User: The target is an HMA domain-containing protein from the Terrabacteria group, and the binder is an antibody Fv.

Target: MTSPSTSGSCCSSDGSCGSATAADGQGVGVTTVYKVSGMTCGHCEGAVSKEISALDGVTAVKAVAASGEVTVTSGAPLEEEAVRAAVDEAGYELVGTA

Starting design: VH: QVQLKESGPGLVAPSQSLSITCTVSGFSLSLHRANWVRQPPGKGLEWLGMIYRNGSTEYNSALKSRLSISKDNSKSQVFLKMNSLHTDDTARYYCARRTGLGFQYWGQGTTLTVSS VL: DIQMTQSPASLSASVGETVTITCRASGNIDDDLAWYQQKQGKSPQLLVYYGDRLFDGVPSRFSGSGSGTQYSLKINSLQPEDFGSYYCQHNDDYPLTFGGGTKLEIK

Computed backbone of the complex, before any changes:
């Protein structure tokens, strides 16, 4: 079953298309900003978001290709190895945290 | 360094079963997916199936009734089993790792000949 | 299931020429199309992803284009090392399928 979810155009890091969700802190948890290299537009954002969302405890993911930043909200801090593997599965490279 | 290496029986008679092992290194099967692809001599590539991190699988629709993919995370091994072999199953069998970009990592493949 | 129709099946060309290989998907694959090169006796190697993105290390004489159901791989100024087989593949949802391949031979 094919259900691709494209969010359209890539967003600028200083643009207004970043739909800040009121639920970024929904639930008790931590928010971590990761730096990911290789993302160039919306396909990249979707792929990274999908893989990280599949990790246990993740409640929100926002990937921004323009800045290379991926904001992740989770119930507890995520193991870096698990986040790295998810980013690797999407086809990109985890560089560190912002 | 990501590596995948296939090993199998080489020659098998028709109607019997095939078992091929892929040994991986440079990544963990508890964190990554694995795939099987085959290529008959002089012909194109055919995706056979895959196994997810959690052990669930997806299969080529035409071959599903004869295929089984499993793994042992602690041994870094993925297994392909195929029942009721035909001479048409003669091919080079690859294991491969797919990412969102495509199949980035391939083993060198192992040849299976199905012949009486 | 999505079927990939690739053409031509074989192609002869001289070093320095420009060639184009095409691939049609039987349904929408959300631009998630990959191209591979396979040299004789070797495993396939990824060239292009998302229809038009060059994989790291691939020479810029290769380019992908297309969207929807129609895709092309173009090789400008063919080099001796470019001869071999080429495959398209939709990389969207399972089951995955490859095109039938294009054998590119020296003329």
């Amino acid at each position: 079953m094919t259900s691709p979810s494209t969010s359209g155009s890539c967003c600028s890091s200083d643009g207004s298309c970043g739909s800040a969700t009121a639920a970024d802190g929904q639930g008790v948890g931590v928010t971590t900003v990761y730096k990911v290299s290789g993302m160039t537009c919306g396909h990249c954002e979707g792929a990274v978001s999908k893989e990280i969302s599949a990790l246990d405890g993740v409640t929100a993911v926002k990937a921004v290709a323009a800045s290379g930043e991926v904001t992740v909200t989770s119930g507890a801090p995520l193991e870096e190895e698990a986040v790295r593997a998810a980013v690797d599965e999407a086809g990109y490279e985890l560089v560190g945290t912002a | 360094q990501v590596q995948l290496k296939e090993s199998g029986p080489g020659l098998v008679a028709p109607s019997q079963s095939l078992s091929i092992t892929c040994t991986v290194s440079g990544f963990s099967l508890s964190l990554h997916r694995a795939n099987w692809v085959r290529q008959p001599p002089g012909k194109g590539l055919e995706w056979l199936g895959m196994i997810y991190r959690n052990g669930s699988t997806e299969y080529n629709s035409a071959l599903k009734s004869r295929l089984s993919i499993s793994k042992d995370n602690s041994k870094s091994q993925v297994f392909l089993k195929m029942n009721s072999l035909h001479t048409d199953d003669t091919a080079r069998y690859y294991c491969a790792r797919r990412t969102g970009l495509g199949f980035q990592y391939w083993g060198q493949g192992t040849t299976l000949t199905v012949s009486s | 299931d999505i079927q990939m129709t690739q053409s031509p099946a074989s192609l002869s060309a001289s070093v320095g020429e420009t060639v184009t290989i095409t691939c049609r998907a039987s349904g929408n694959i959300d631009d998630d199309l990959a191209w591979y090169q396979q040299k004789q006796g070797k495993s396939p190697q990824l060239l292009v992803y998302y229809g038009d993105r060059l994989f790291d290390g691939v020479p810029s004489r290769f380019s992908g284009s297309g969207s929807g159901t129609q895709y092309s791989l173009k090789i400008n100024s063919l080099q001796p090392e470019d001869f071999g087989s080429y495959y398209c593949q939709h990389n969207d949802d399972y089951p995955l399928t490859f095109g039938g391949g294009t054998k590119l031979e020296i003329k």

How does the starting design sit?

Model: All structures and binding effects here are computed, not measured. Numbering runs sequentially along each chain; H: and L: mark the antibody's heavy and light chains, and target residues have no prefix.

The heavy chain faces an acidic, largely helical surface. In CDR-H1, H:Leu31 rests on Glu81 and Ala85, H:His32 hydrogen-bonds to Glu89, and H:Arg33 forms salt bridges with Glu51 and Glu89. H:Arg53 pairs with Glu51 and H:Arg97 with Glu89. The light chain meets Thr40, Cys41 and His43.

User: True or false: H:leucine 101 to aspartate with L:tyrosine 50 to alanine makes a weaker binder.

Model: True, it is predicted to be far weaker. H:Leu101 in CDR-H3 lies against Gly91, and L:Tyr50 in CDR-L2 against His43; the variant cannot be placed reliably. Adding negative charge near an acidic surface and removing a ring could both hurt. The start remains the working design.

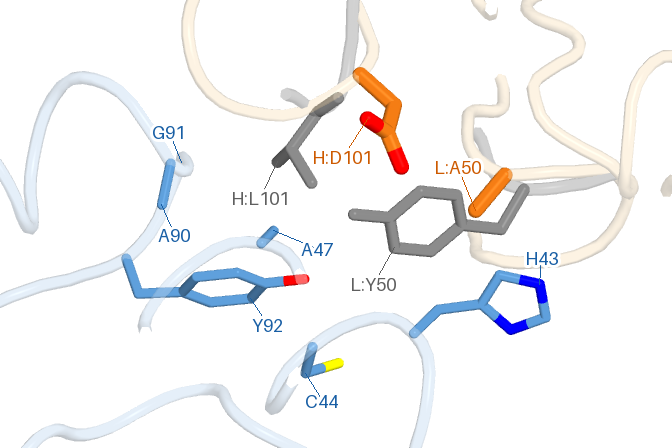
H:leucine 101 to aspartate and L:tyrosine 50 to alanine, overlaid on the earlier pose near Gly91 and His43, with old side chains gray, new ones orange and target residues blue. Only one of the repeated predictions is pictured each time, with dashes for its possible hydrogen bonds; the text follows the consensus of the predictions, so the two can differ.

User: True or false: H:histidine 32 to tyrosine would cost some binding.

Model: False; it gains predicted binding. Tyrosine keeps histidine's contact with Ala85 and Glu89, adds Asp88, and hydrogen-bonds to Asp88 instead of Glu89. The pose shifts and H:Arg97 loses its salt bridge, but the longer side chain's reach apparently outweighs that. This becomes the working design.

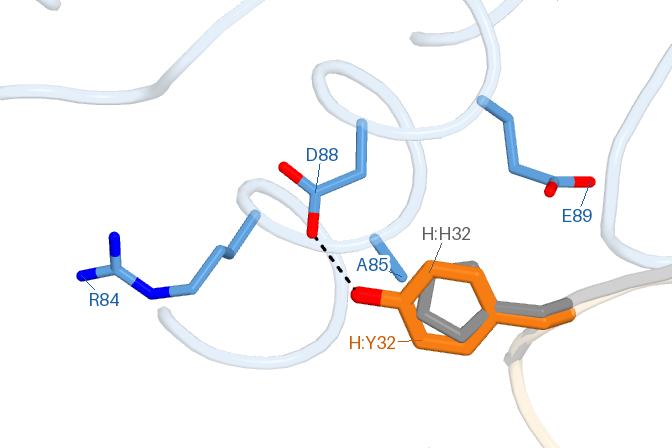
H:histidine 32 to tyrosine near Ala85, Asp88 and Glu89, with the old binder overlaid on the new pose.

User: Label H:tyrosine 32 to arginine with L:tyrosine 50 to leucine as gain, loss or neutral.

Model: A large predicted loss. H:Arg32 forms salt bridges with Asp88 and Glu89, and L:Leu50 still meets His43. The binder shifts, restoring H:Arg97's bridge but parting H:Leu31 from Glu81. Extra charge pairs do not rescue the design, and either tyrosine may be missed, so both stay.

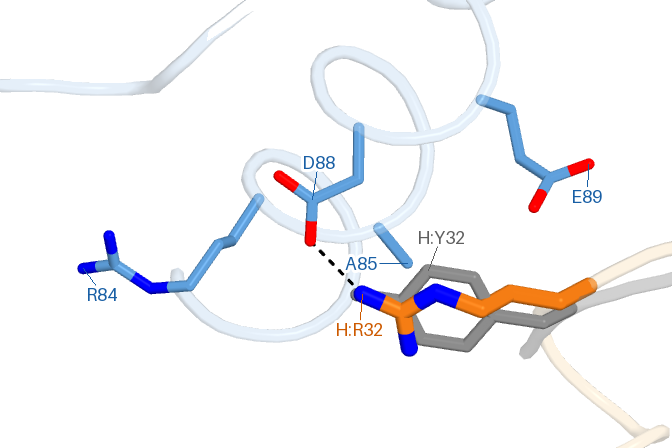
H:tyrosine 32 to arginine near Ala85, Asp88 and Glu89.

User: Does H:leucine 31 to arginine make the binder stick better?

Model: No, predicted binding stays roughly level. Leucine sits against Glu81, Ala82 and Ala85. Arginine gives up Ala82 for a salt bridge with Glu79, perhaps an even trade, its long stem standing in for leucine. The working design keeps leucine.

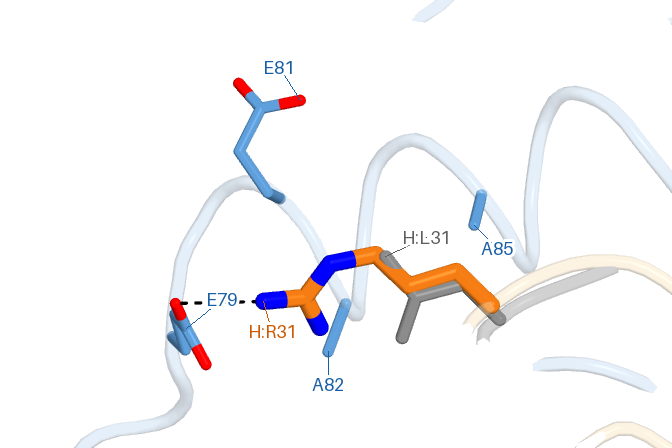
H:leucine 31 to arginine near Glu79, Glu81, Ala82 and Ala85.

User: Would you expect H:arginine 33 to tryptophan with H:glutamate 58 to isoleucine to help engagement?

Model: No, they are predicted to hinder it greatly, and no dependable pose emerges. Tryptophan is bulky and cannot replace the salt bridges to Glu51 and Glu89. That is the likelier cause, since H:Glu58 in CDR-H2 has no stable target contact. Neither edit is kept.

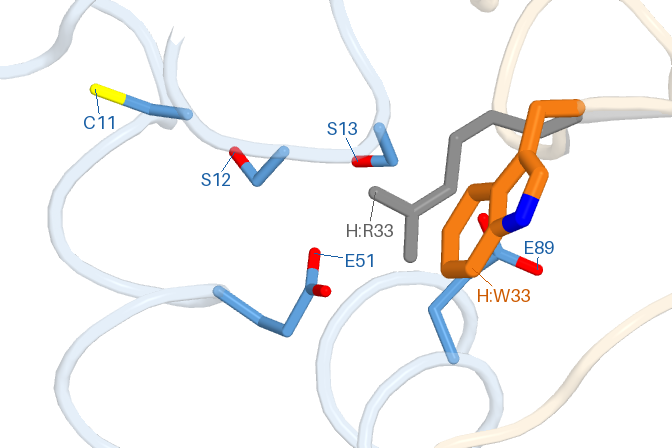
H:arginine 33 to tryptophan, overlaid on the earlier pose near Glu51 and Glu89.

User: True or false: H:leucine 31 to serine with H:arginine 97 to serine weakens the binder.

Model: True, modelled binding is far weaker, and the placement is uncertain. Serine offers little to replace leucine against the helix. H:Arg97 in CDR-H3 only grazes Asp88 and Glu89, but its charge may still matter. Both edits are dropped.

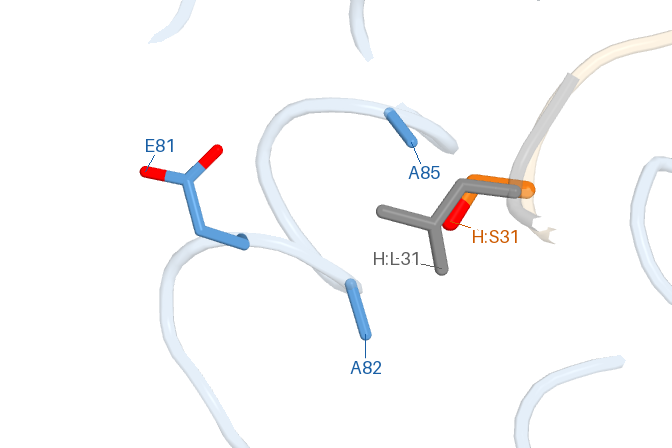
H:leucine 31 to serine, overlaid on the earlier pose near Glu81, Ala82 and Ala85.

User: True or false: H:serine 56 to isoleucine with L:aspartate 32 to valine would cost binding.

Model: False; predicted binding is retained. Neither H:Ser56 nor H:Ile56, in CDR-H2, holds a target contact. In CDR-L1, L:Asp32 has none either, and L:Val32 merely brushes His43. The added hydrophobic surface seems to find little to cover, and the working design stands.

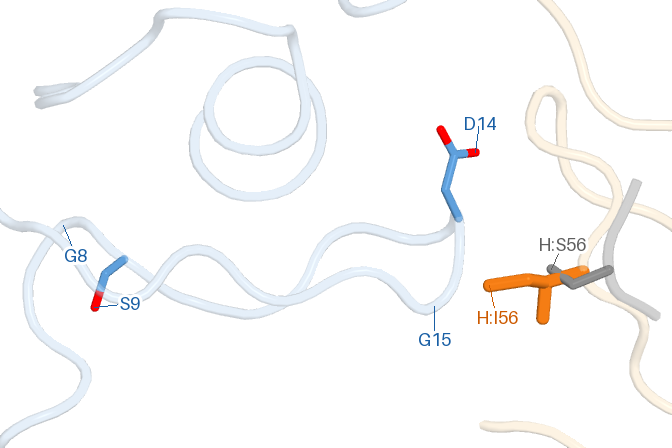
H:serine 56 to isoleucine, shown with Gly8, Ser9, Asp14 and Gly15.

User: Gain, loss or neutral: H:serine 56 to histidine with H:threonine 99 to methionine?

Model: A predicted loss. H:His56, like serine, finds no lasting partner. In CDR-H3, H:Thr99 rests on Gly91, whereas methionine meets Asp88; the pose moves and H:Leu31 leaves Ala85. The longer side chain may disturb the fit. Neither edit carries forward.

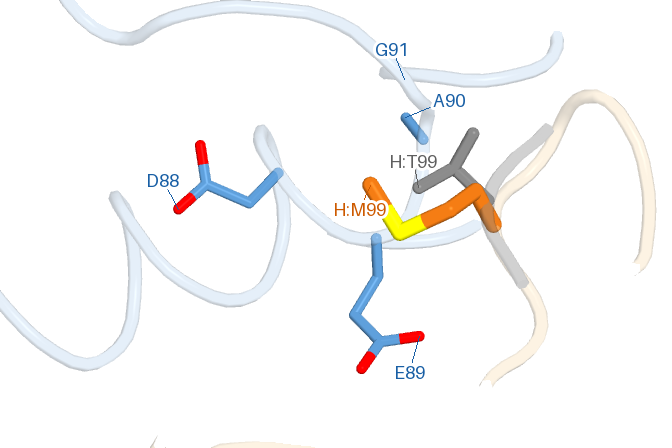
H:threonine 99 to methionine near Asp88 and Gly91.

User: Does H:threonine 99 to glutamate with L:aspartate 30 to glutamine improve binding?

Model: No, computed binding is far worse, with no trustworthy pose. Glutamate would put negative charge near Asp88 and Glu89, so repulsion is plausible. L:Asp30 in CDR-L1 only skims His43, though its edit could contribute. Both are set aside.

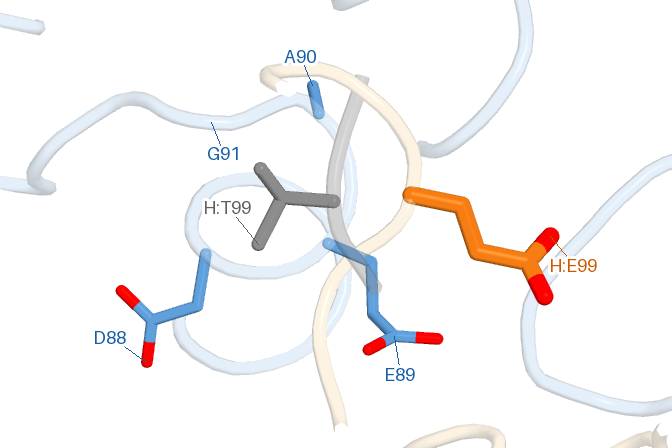
H:threonine 99 to glutamate, overlaid on the earlier pose near Asp88, Glu89 and Gly91.

User: Would you expect H:arginine 33 to histidine to help?

Model: No, it is expected to hinder engagement. Histidine keeps the backbone hydrogen bond to Glu89 and lies against that residue, but both salt bridges disappear. This lone edit suggests that arginine's length and charge matter, and arginine stays.

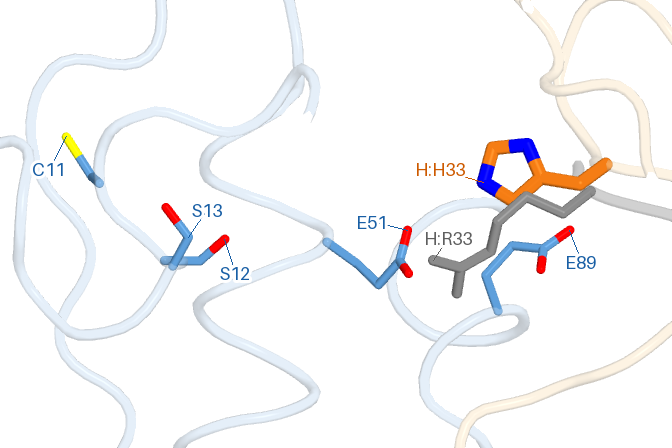
H:arginine 33 to histidine near Glu51 and Glu89.

User: True or false: H:leucine 31 to glycine makes a weaker binder.

Model: True, it is predicted to be weaker. Leucine's packing against Glu81, Ala82 and Ala85 gives way to faint contact with Ala85 and Glu89. The pose shifts and H:Arg97 regains its bridge to Glu89, apparently too little to offset the missing side chain. Leucine stays.

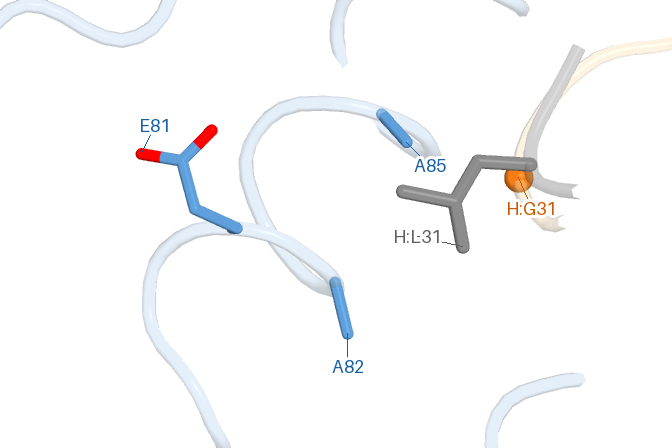
H:leucine 31 to glycine near Glu81, Ala82 and Ala85.

User: True or false: H:tyrosine 52 to aspartate with H:leucine 101 to lysine would cost binding.

Model: False; predicted binding improves. Where leucine only rests on Gly91, lysine also hydrogen-bonds to its backbone and reaches Tyr92. A carbon stem tipped with an amine suits both jobs. Neither H:Tyr52 nor H:Asp52, in CDR-H2, makes a stable contact, so lysine is the likelier contributor, though it is not tested alone. Both edits join the working design.

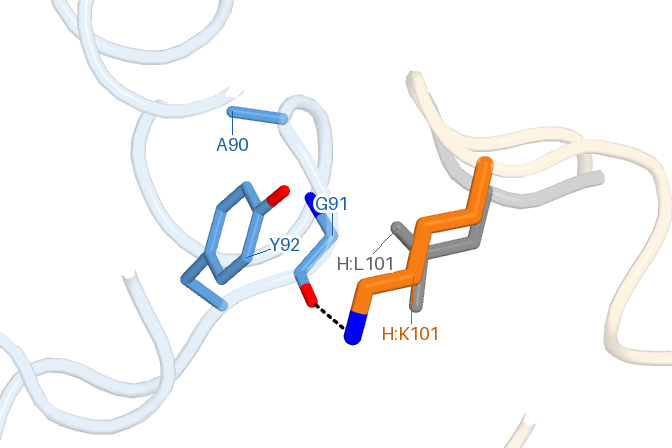
H:leucine 101 to lysine near Ala90, Gly91 and Tyr92.

User: Label H:leucine 31 to tyrosine with H:arginine 33 to lysine as gain, loss or neutral.

Model: A modelled loss. Tyrosine keeps leucine's contacts and adds a hydrogen bond to Glu79. Lysine retains the salt bridge to Glu51 but not the one to Glu89, perhaps because one amine cannot span both as arginine's broad tip does. Either edit could be responsible, and neither is kept.

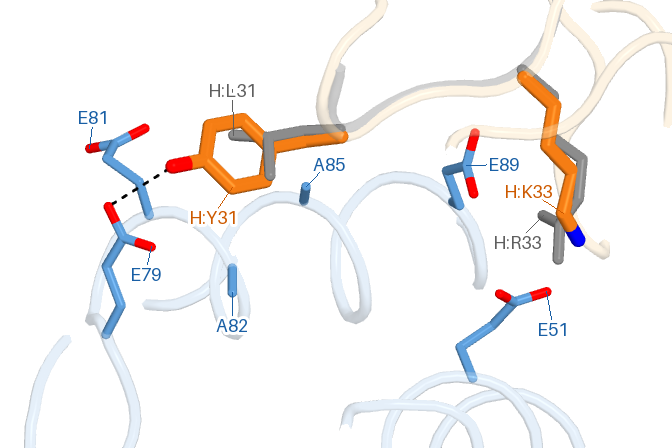
H:leucine 31 to tyrosine and H:arginine 33 to lysine near Glu51, Glu79, Ala85 and Glu89.

User: Does H:arginine 53 to serine with L:aspartate 30 to tyrosine make it stick better?

Model: No, predicted binding worsens. In the working design, H:Arg53 in CDR-H2 hydrogen-bonds to Ala54's backbone, and serine loses that link. L:Tyr30 adds only glancing contacts with Thr6 and Gly8, probably poor compensation. The working design is unchanged.

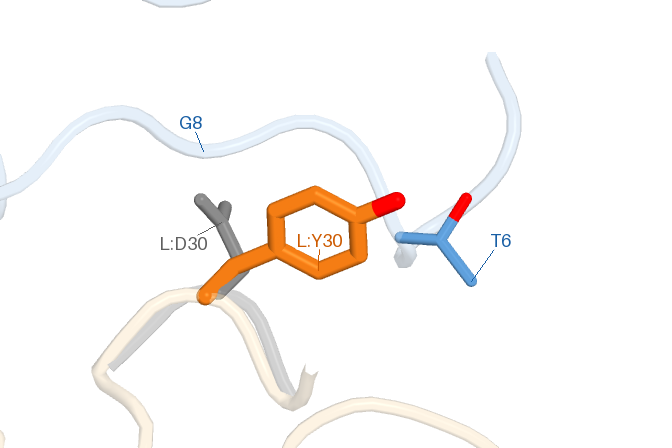
L:aspartate 30 to tyrosine near Thr6 and Gly8, with the old binder overlaid on the new pose.

User: Would you expect L:aspartate 30 to glutamate with L:tyrosine 50 to asparagine to help?

Model: No, they are predicted to hinder binding. L:Glu30 grazes His43 just as aspartate does, but L:Asn50 loses the ring's contacts with Cys41 and His43. L:Arg53 also slips off Cys41, and H:Thr99 off Gly91, suggesting that the tyrosine supports the wider interface. Both edits are dropped.

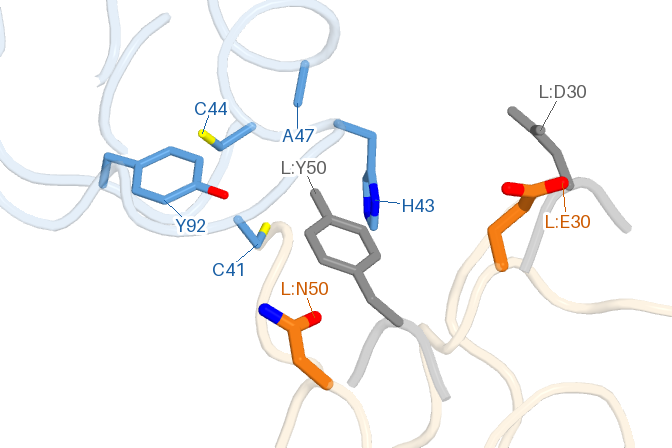
L:tyrosine 50 to asparagine and L:aspartate 30 to glutamate near Cys41 and His43.

User: Which design comes out best overall?

Model: The one carrying H:histidine 32 to tyrosine, H:tyrosine 52 to aspartate and H:leucine 101 to lysine. It is predicted to bind far better than the start, with moderate confidence in its interface.

Final design: VH: QVQLKESGPGLVAPSQSLSITCTVSGFSLSLYRANWVRQPPGKGLEWLGMIDRNGSTEYNSALKSRLSISKDNSKSQVFLKMNSLHTDDTARYYCARRTGKGFQYWGQGTTLTVSS VL: DIQMTQSPASLSASVGETVTITCRASGNIDDDLAWYQQKQGKSPQLLVYYGDRLFDGVPSRFSGSGSGTQYSLKINSLQPEDFGSYYCQHNDDYPLTFGGGTKLEIK

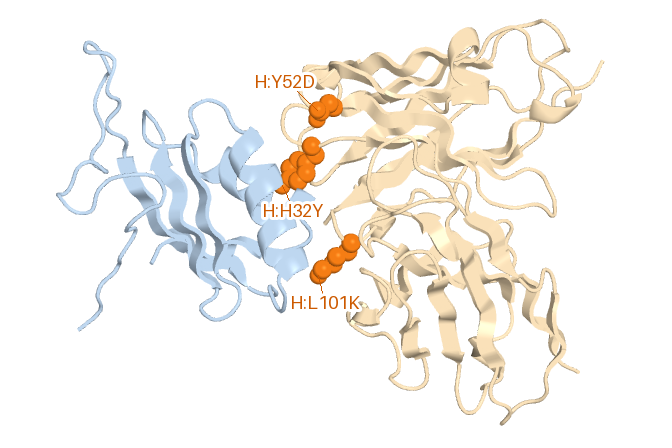
The final complex, with the target pale blue, the binder pale orange and side chains that differ from the start as orange spheres.

User: What does this target want from a binder?

Model: The predictions favor well-placed positive charge combined with close packing. H:Arg33 bridges Glu51 and Glu89, H:Tyr32 offers a ring and a hydrogen bond to Asp88, and H:Leu31 supplies bulk against Glu81 and Ala85, where arginine does about as well. Along Glu89 to Tyr92, they favor compact H:Thr99, the backbone hydrogen bonds of H:Gly100 and a long donor such as H:Lys101. H:Arg53 reaches Ala54, while aromatic L:Tyr50 and L:Arg53 hold Thr40, Cys41 and His43.

They argue against replacing H:Arg33 or stripping H:Leu31 of its side chain. Less directly, from paired edits, they discourage acids in place of H:Thr99 or H:Lys101 and removal of the L:Tyr50 ring. An added salt bridge is no guarantee of better predicted binding, especially when existing packing is lost.